Designing a nanobody against a viral PC4-like domain

A surface that mixes aromatic, aliphatic and charged side chains poses a double problem: a binder must cover the greasy groups without leaving polar ones buried and unpaired. The target here was such a surface, on the transcriptional coactivator p15 (PC4) C-terminal domain-containing protein from Prokaryotic dsDNA virus sp. All structures and binding effects below were predicted by a model, and experiments might find otherwise.

Target sequence: MDNEKIIARIARNESDELLVRSGRYWNIDIIDLRWYNNNNPTRKGLRCNMKEARLLLRALQKTIGDVNEDEQKSDEN

Starting nanobody: QVQLQESGGGLVQAGGSLRLSCAASGRISSTYLMGWFRQAPGKEREFVAAVFWSSGITYNADSVKGRFTISRDNAKNTVSLQMNSLKPEDTAVYYCAAADFQSSDPKELAYWGQGTQVTVSS

Computed backbone of the complex, before any changes:
């Protein structure tokens, strides 16, 4: 992977984290989402081209956006 | 395993065209890229073009965009490179390659052909 950038590190515990990285592979702009254990990449991950990454973004926004609200306040009804 | 064999190289005058072909033996998984790289004497191997095996979506290096077209034929288990408007700078050994786009294992190397010479005379 060329032009690698770490976009985000999402810790699960002291040794495990999900890394979101961008870069290029065979001249393809990619996003790699991958579990790292003690700073080593694992086989648990997904590599997306930009088209796939955009679709994933839409899916996540649809689901997470519906949860980001004051439903806890309204559930007291 | 995948074995790759290139064909179609040769000598051509500047402005001319060539079509390279690469035959794959063995099964190509749906997550694979197939593509072409080239290496001129004294230079590092460089990316030329790639195609996703399943979708047919293509990618080209900036230096060949608009002149080279990669395509694949799933039924014949082949990938081709149509090279138009050839320049002396395109002179190189052209290698067919196949790699799993989803692989994160640094030991999971691409499969490479033996190469075919393309020589563009001015």

Residues are numbered sequentially along each chain, without an antibody numbering scheme. In the starting model, side chains from the nanobody's framework and all three binding loops (CDR1, CDR2 and CDR3) gathered around target Y25, W26, N27 and I28, while CDR3 also reached target I30 and the stretch from R47 to N49. Each candidate was made from the incumbent, the best design up to that point, and compared with it.

Candidate 1. With I57E in CDR2, the nanobody was predicted to bind more tightly, and this became the incumbent. The isoleucine had made no lasting contact, and the glutamate only grazed target N49, so the contacts explained little. A polar side chain may simply have suited this polar edge of the site.

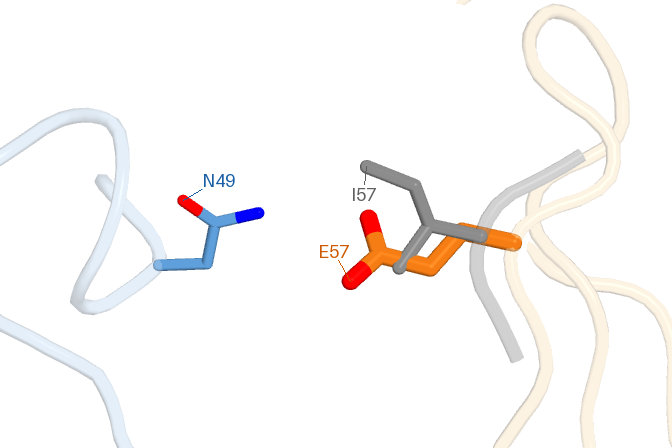
I57E is shown near target N49, with the old side chain gray, the new one orange and target residues blue. These views use one predicted model apiece and draw its polar contacts as dashes; only those that persist from model to model count as bonds in the text.

Candidate 2. M34F in CDR1, with S104L and K107E in CDR3, gave a design predicted to bind more tightly, and all three were carried forward. Position 34 remained at the fringe of target W26. Where serine had brushed target R34 and P41 to R43, L104 rested against R34, and E107 met target Y25, which lysine had not steadily reached. New hydrogen bonds joined E57 to target N49, and the S103 and P106 backbones to target R47 and Y25. CDR3 seemed better seated, though no single replacement could be credited.

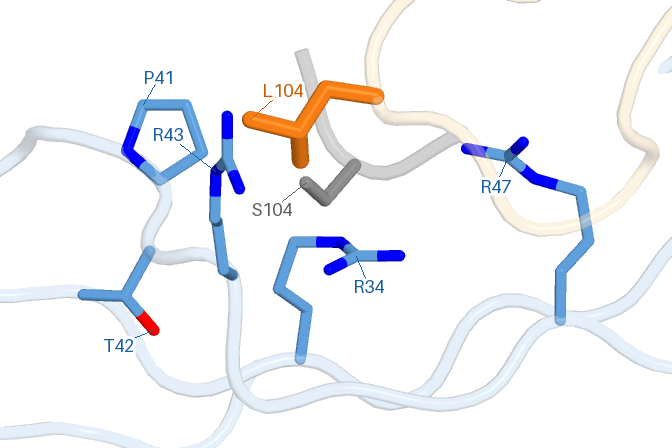
S104L is shown with target R34, P41, T42, R43 and R47.

Candidate 3. A97M in CDR3 left predicted binding essentially unchanged, and the incumbent stayed. Methionine lay against target W26 as alanine had. Binder P106 and E107 gained contact with that ring, but P106 lost its hydrogen bond to target Y25, and other packing shifted. The extra bulk apparently rearranged the interface without improving it.

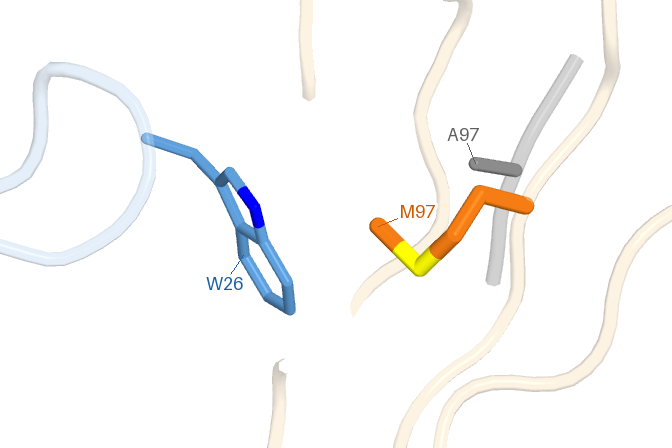
A97M is shown beside target W26.

Candidate 4. The combination of A50E in CDR2 with A99P and F101W in CDR3 was predicted to bind far more weakly and was dropped. It could not be placed reliably on the target, so its contacts were unknown. Previously, A50 had skimmed target W26, A99 had pressed against it, and F101 had touched target Y25, I30, R47 and C48. A buried charge, a constrained backbone or an oversized ring could each have been responsible.

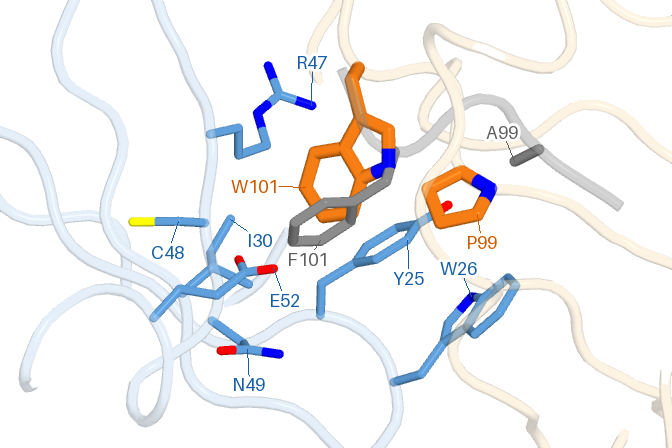
F101W and A99P are shown with target residues including Y25, W26, I30 and R47.

Candidate 5. Predicted binding was about level after E57I in CDR2 with A99V and P106L in CDR3, so none was adopted here. I57 traded the hydrogen bond to target N49 for contact with target K51. V99 reached target Y25 as well as W26, and L106 reproduced proline's contacts with target Y25 and R47. Binder E107 gained a hydrogen bond to the target M1 backbone, while F101 left Y25. Gains and losses may have cancelled.

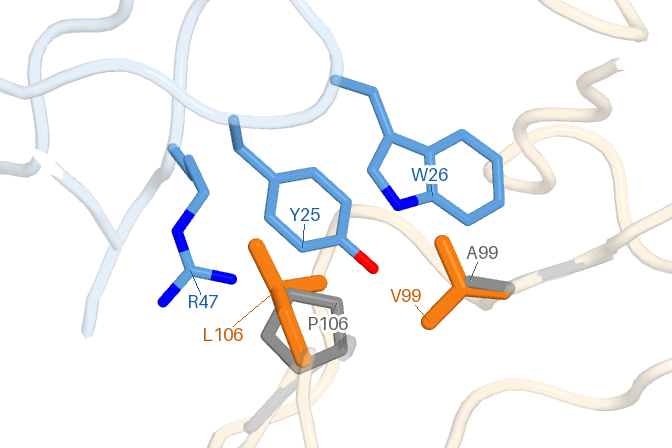
P106L and A99V are shown with target Y25, W26 and R47.

Candidate 6. G35N in CDR1 was predicted to bind more weakly and was set aside. Asparagine pressed on target W26, which glycine had hardly reached. Binder E107 and A110 also met that ring, but A97 lost it and F101 lost target C48. Glycine probably left room that a polar amide filled poorly.

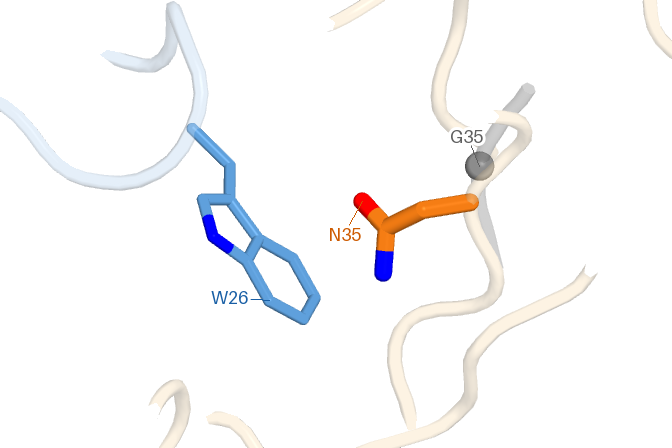
G35N is shown beside target W26.

Candidate 7. Combining E57I in CDR2 with L104S and A110I in CDR3 produced a design predicted to bind more weakly, and the incumbent held. I57 had no stable partner, and S104 only brushed target R34, where leucine had packed. I110 made fuller contact with target W26, and binder E108 formed a salt bridge with target R47. However, the backbone hydrogen bonds from F101 and S103 to R47, and from P106 to target Y25, disappeared. Their loss plausibly outweighed the gains, whichever replacement caused it.

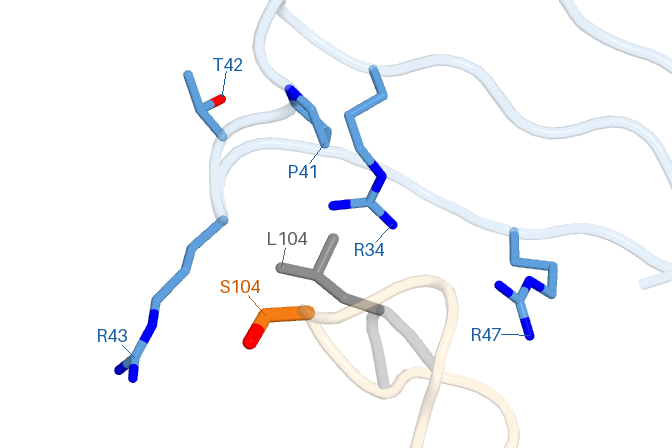
L104S is shown with target R34, P41, T42, R43 and R47.

Candidate 8. E108K in CDR3 made no appreciable difference to predicted binding and was not kept. Neither side chain held a steady contact with the target, although neighbouring E107 gained a hydrogen bond to the target M1 backbone. Tolerance of a charge reversal suggested that position 108 faced mostly solvent.

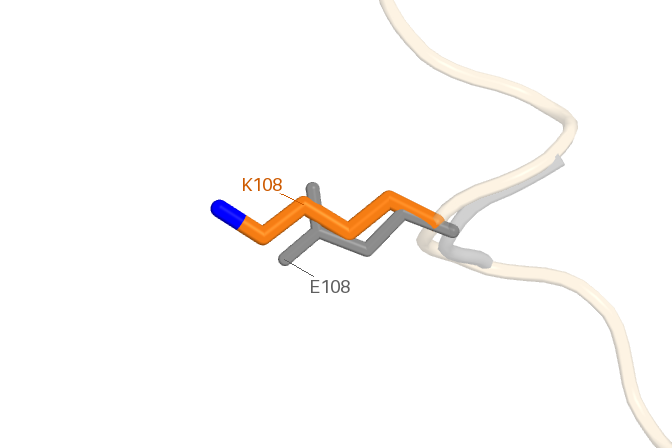
E108K is shown with no target residue near enough to be drawn.

Candidate 9. Carrying E107D in CDR3, the nanobody was predicted to bind about as tightly as the incumbent, which remained. Aspartate preserved the contact with target Y25 and hydrogen-bonded to the target M1 backbone, while binder P106 slipped off target R47. Either length of acidic side chain appeared to serve.

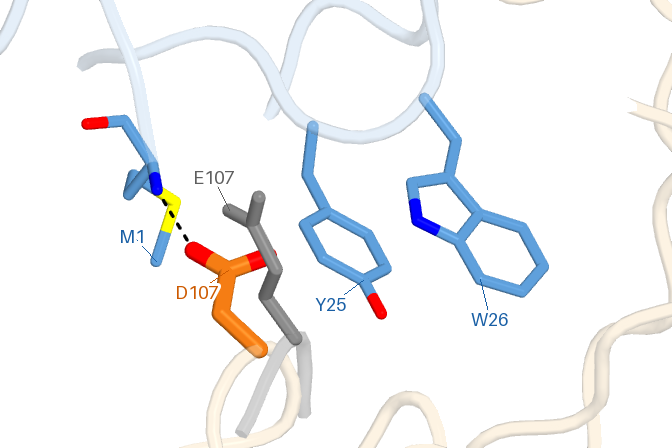
E107D is shown with target M1, Y25 and W26.

Candidate 10. L33V in CDR1 was also about neutral for predicted binding and was not retained. Leucine had spanned target Y25, W26 and I28, whereas the shorter valine reached only W26. Binder F101 picked up I28, which may have compensated.

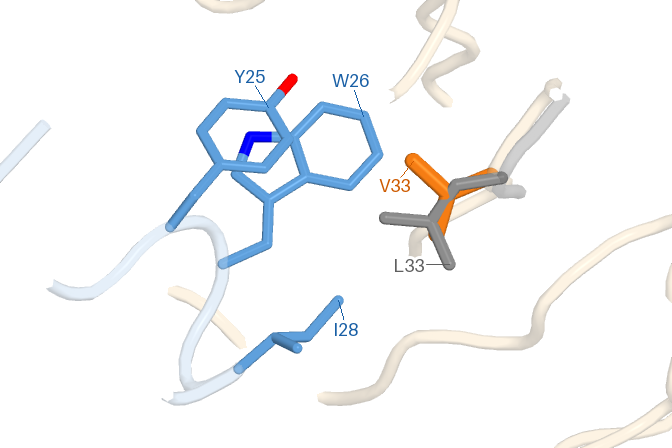
L33V is shown with target Y25, W26 and I28.

Candidate 11. The F101Y variant, altered in CDR3, was predicted to bind more weakly and was discarded. Tyrosine kept the contacts with target I30 and R47 and added hydrogen bonds to the backbone of target C48 and N49, but it no longer packed against C48 or target Y25. Accommodating the hydroxyl may have shifted the ring and cost more in lost hydration than the new bonds repaid.

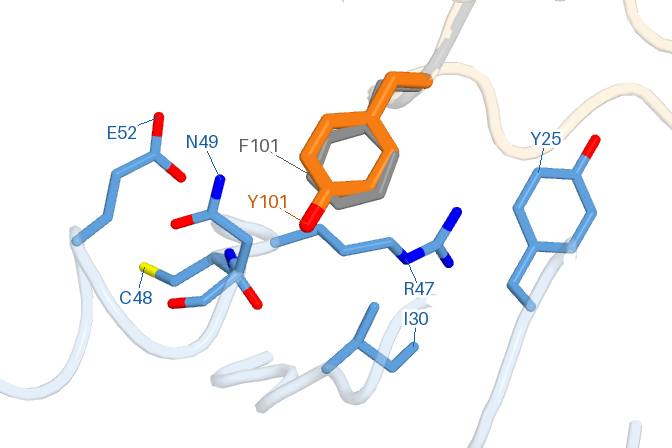
F101Y is shown with target residues including Y25, I30, R47, C48 and N49.

Candidate 12. With F101M at the same CDR3 position, the design was predicted to bind far more weakly, and phenylalanine stayed. Methionine retained target Y25 and R47, including the backbone hydrogen bond, but lost target I30 and C48. Together with the tyrosine result, this suggested a pocket suited to a flat, wholly nonpolar ring, which a flexible chain could not imitate.

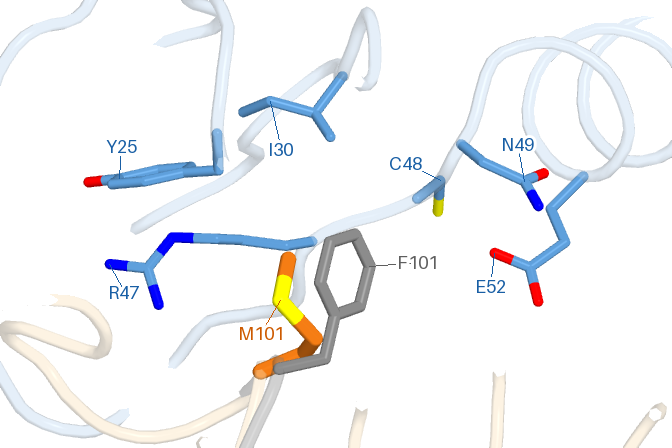
F101M is shown with target residues including Y25, I30, R47 and C48.

Candidate 13. F34W in CDR1, together with S103G and L104F in CDR3, was predicted to bind more weakly and went no further. W34 stayed marginal to target W26, while F104 spread across target R34, P41, T42 and R43. G103 lost serine's backbone hydrogen bond to target R47, and the bonds from E57 to target N49 and from P106 to target Y25 also vanished. Glycine may have loosened the loop, or the larger rings may have displaced it.

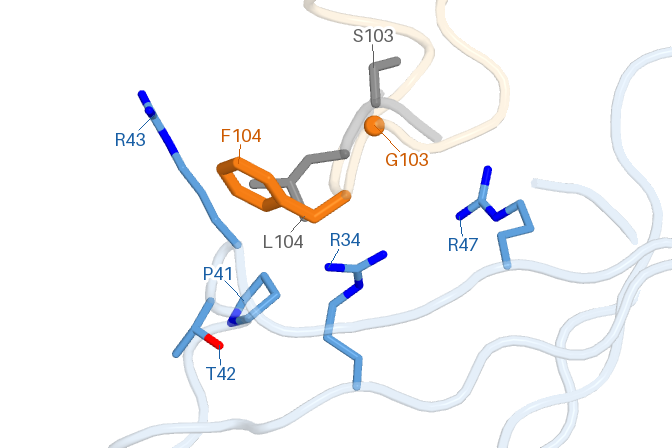
L104F and S103G are shown with target R34, P41, T42, R43 and R47.

Candidate 14. Restoring the original CDR1 residue by F34M left predicted binding much the same, so the incumbent kept F34. Both side chains only skimmed target W26. Elsewhere, binder L104 gained target T42 and P106 lost target R47. This isolated reversal implied that the gain in candidate 2 had come mainly from its CDR3 replacements.

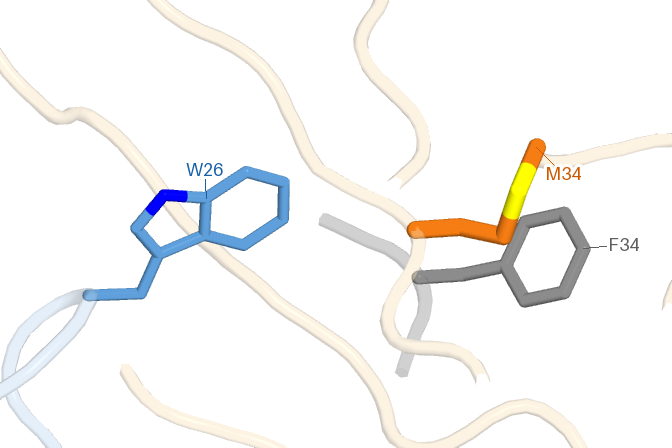
F34M is shown near target W26.

Candidate 15. S54G in CDR2, with P106L and A110V in CDR3, yielded a nanobody predicted to bind more tightly, which became the incumbent. Position 54 had no steady partner before or after, and L106 kept proline's contacts with target Y25 and R47. V110 settled against target W26, which alanine had scarcely touched. Binder E107 packed on target M1 and hydrogen-bonded to its backbone, while F101 left Y25. Fuller coverage of W26 was a plausible contributor, but the replacements were not tested separately.

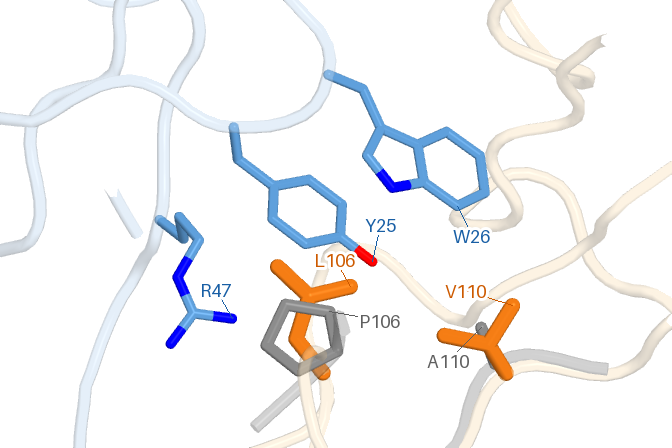
P106L and A110V are shown with target Y25, W26 and R47.

Candidate 16. After L33K in CDR1 with L104I and E107M in CDR3, the design was predicted to bind far more weakly and was abandoned. K33 placed a charge beside target Y25 and W26 and lost target I28. I104 kept target R34 but exchanged P41 for T42. M107 gave up glutamate's contacts with target M1 and Y25, although it also removed a like charge near target E4. The backbone bonds from F101 to target R47 and from L106 to Y25 broke. Lysine in a hydrophobic cluster and the lost acidic contact were both suspects.

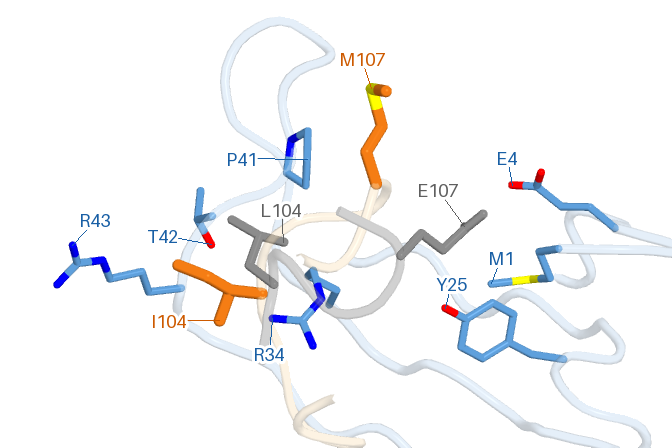
L104I and E107M are shown with target residues including M1, E4, Y25, R34 and T42.

Candidate 17. L106A in CDR3 was predicted to bind more weakly, so leucine remained. Alanine preserved the backbone hydrogen bond to target Y25 but no longer packed against Y25 or target R47. Binder F101 and S103 also lost their backbone bonds to R47, and E57 left target K51. Since both proline and leucine had supplied that packing, nonpolar bulk here probably braced the loop.

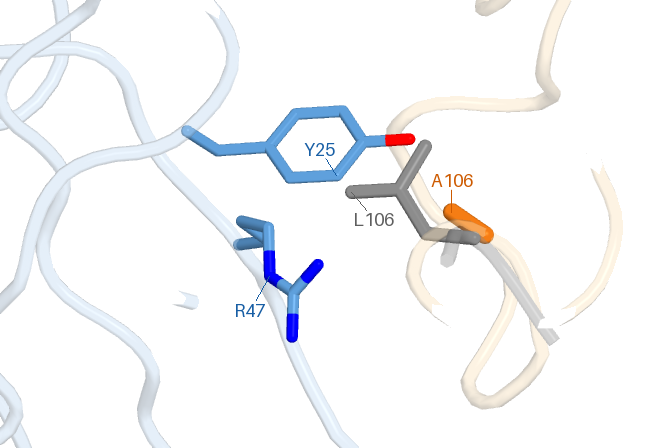
L106A is shown with target Y25 and R47.

Candidate 18. With Q102W in CDR3, the nanobody was predicted to bind far more weakly, and the replacement was rejected. Glutamine had lain along target R47 and hydrogen-bonded to its backbone. Tryptophan made only glancing contact, and binder F52 lost target N49. The slender amide seemed to reach a main-chain partner that the bulky indole could not.

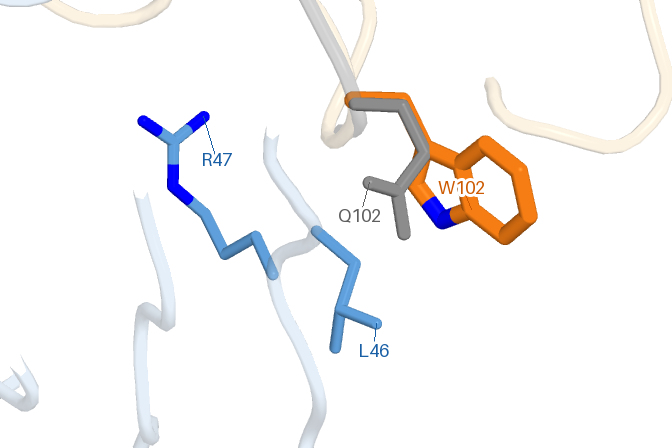
Q102W is shown with target L46 and R47.

Candidate 19. E57I in CDR2, combined with S103A and L104I in CDR3, was predicted to bind more weakly, leaving the incumbent in place. A103 kept the backbone bond to target R47, and I104 added its own while moving off target R34 to lie along P41, T42 and R43. I57 only grazed target N49 and K51, glutamate's former partners. Binder Y59 also lost its bond to N49, and E107 its packing on target M1 and Y25. Those losses probably outweighed the extra bond to R47.

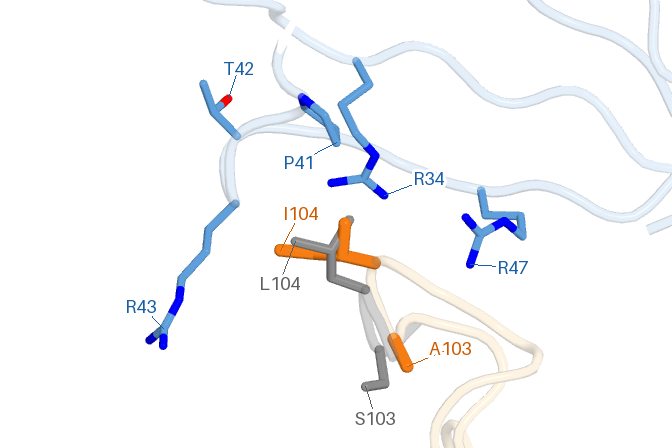
L104I and S103A are shown with target R34, P41, T42, R43 and R47.

The best design overall was candidate 15, carrying M34F, S54G, I57E, S104L, P106L, K107E and A110V. It was predicted to bind far more tightly than the starting nanobody, although its modelled interface was only moderately certain.

Final nanobody: QVQLQESGGGLVQAGGSLRLSCAASGRISSTYLFGWFRQAPGKEREFVAAVFWGSGETYNADSVKGRFTISRDNAKNTVSLQMNSLKPEDTAVYYCAAADFQSLDLEELVYWGQGTQVTVSS

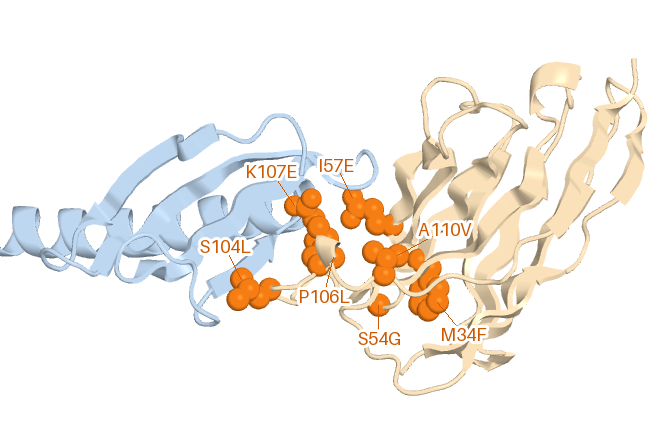
The final complex is shown with the target pale blue, the binder pale orange and the side chains that differ from the start as orange spheres.

The predictions favored a nonpolar enclosure for target W26, built from binder L33, F37, F47, A97, A99 and V110, with glycine leaving room at position 35. Along target R47 they favored phenylalanine at 101, glutamine at 102 and a substantial nonpolar side chain at 106, in a loop whose backbone hydrogen-bonded to target R47 and Y25. These three positions had the clearest support, because each was tested alone. Glutamate at 57 was preferred beside target N49 and K51. Leucine at 104 against target R34 and an acidic residue at 107 near target M1 and Y25 were also favored, though on evidence from combined replacements. Positions 34, 97 and 108 tolerated the single changes tried.

The predictions disfavored asparagine at 35, tyrosine or methionine at 101, tryptophan at 102 and alanine at 106. Less certainly, they argued against charges in the W26 enclosure. Extra packing or a new salt bridge did not pay when it came with the loss of CDR3's backbone hydrogen bonds to the target.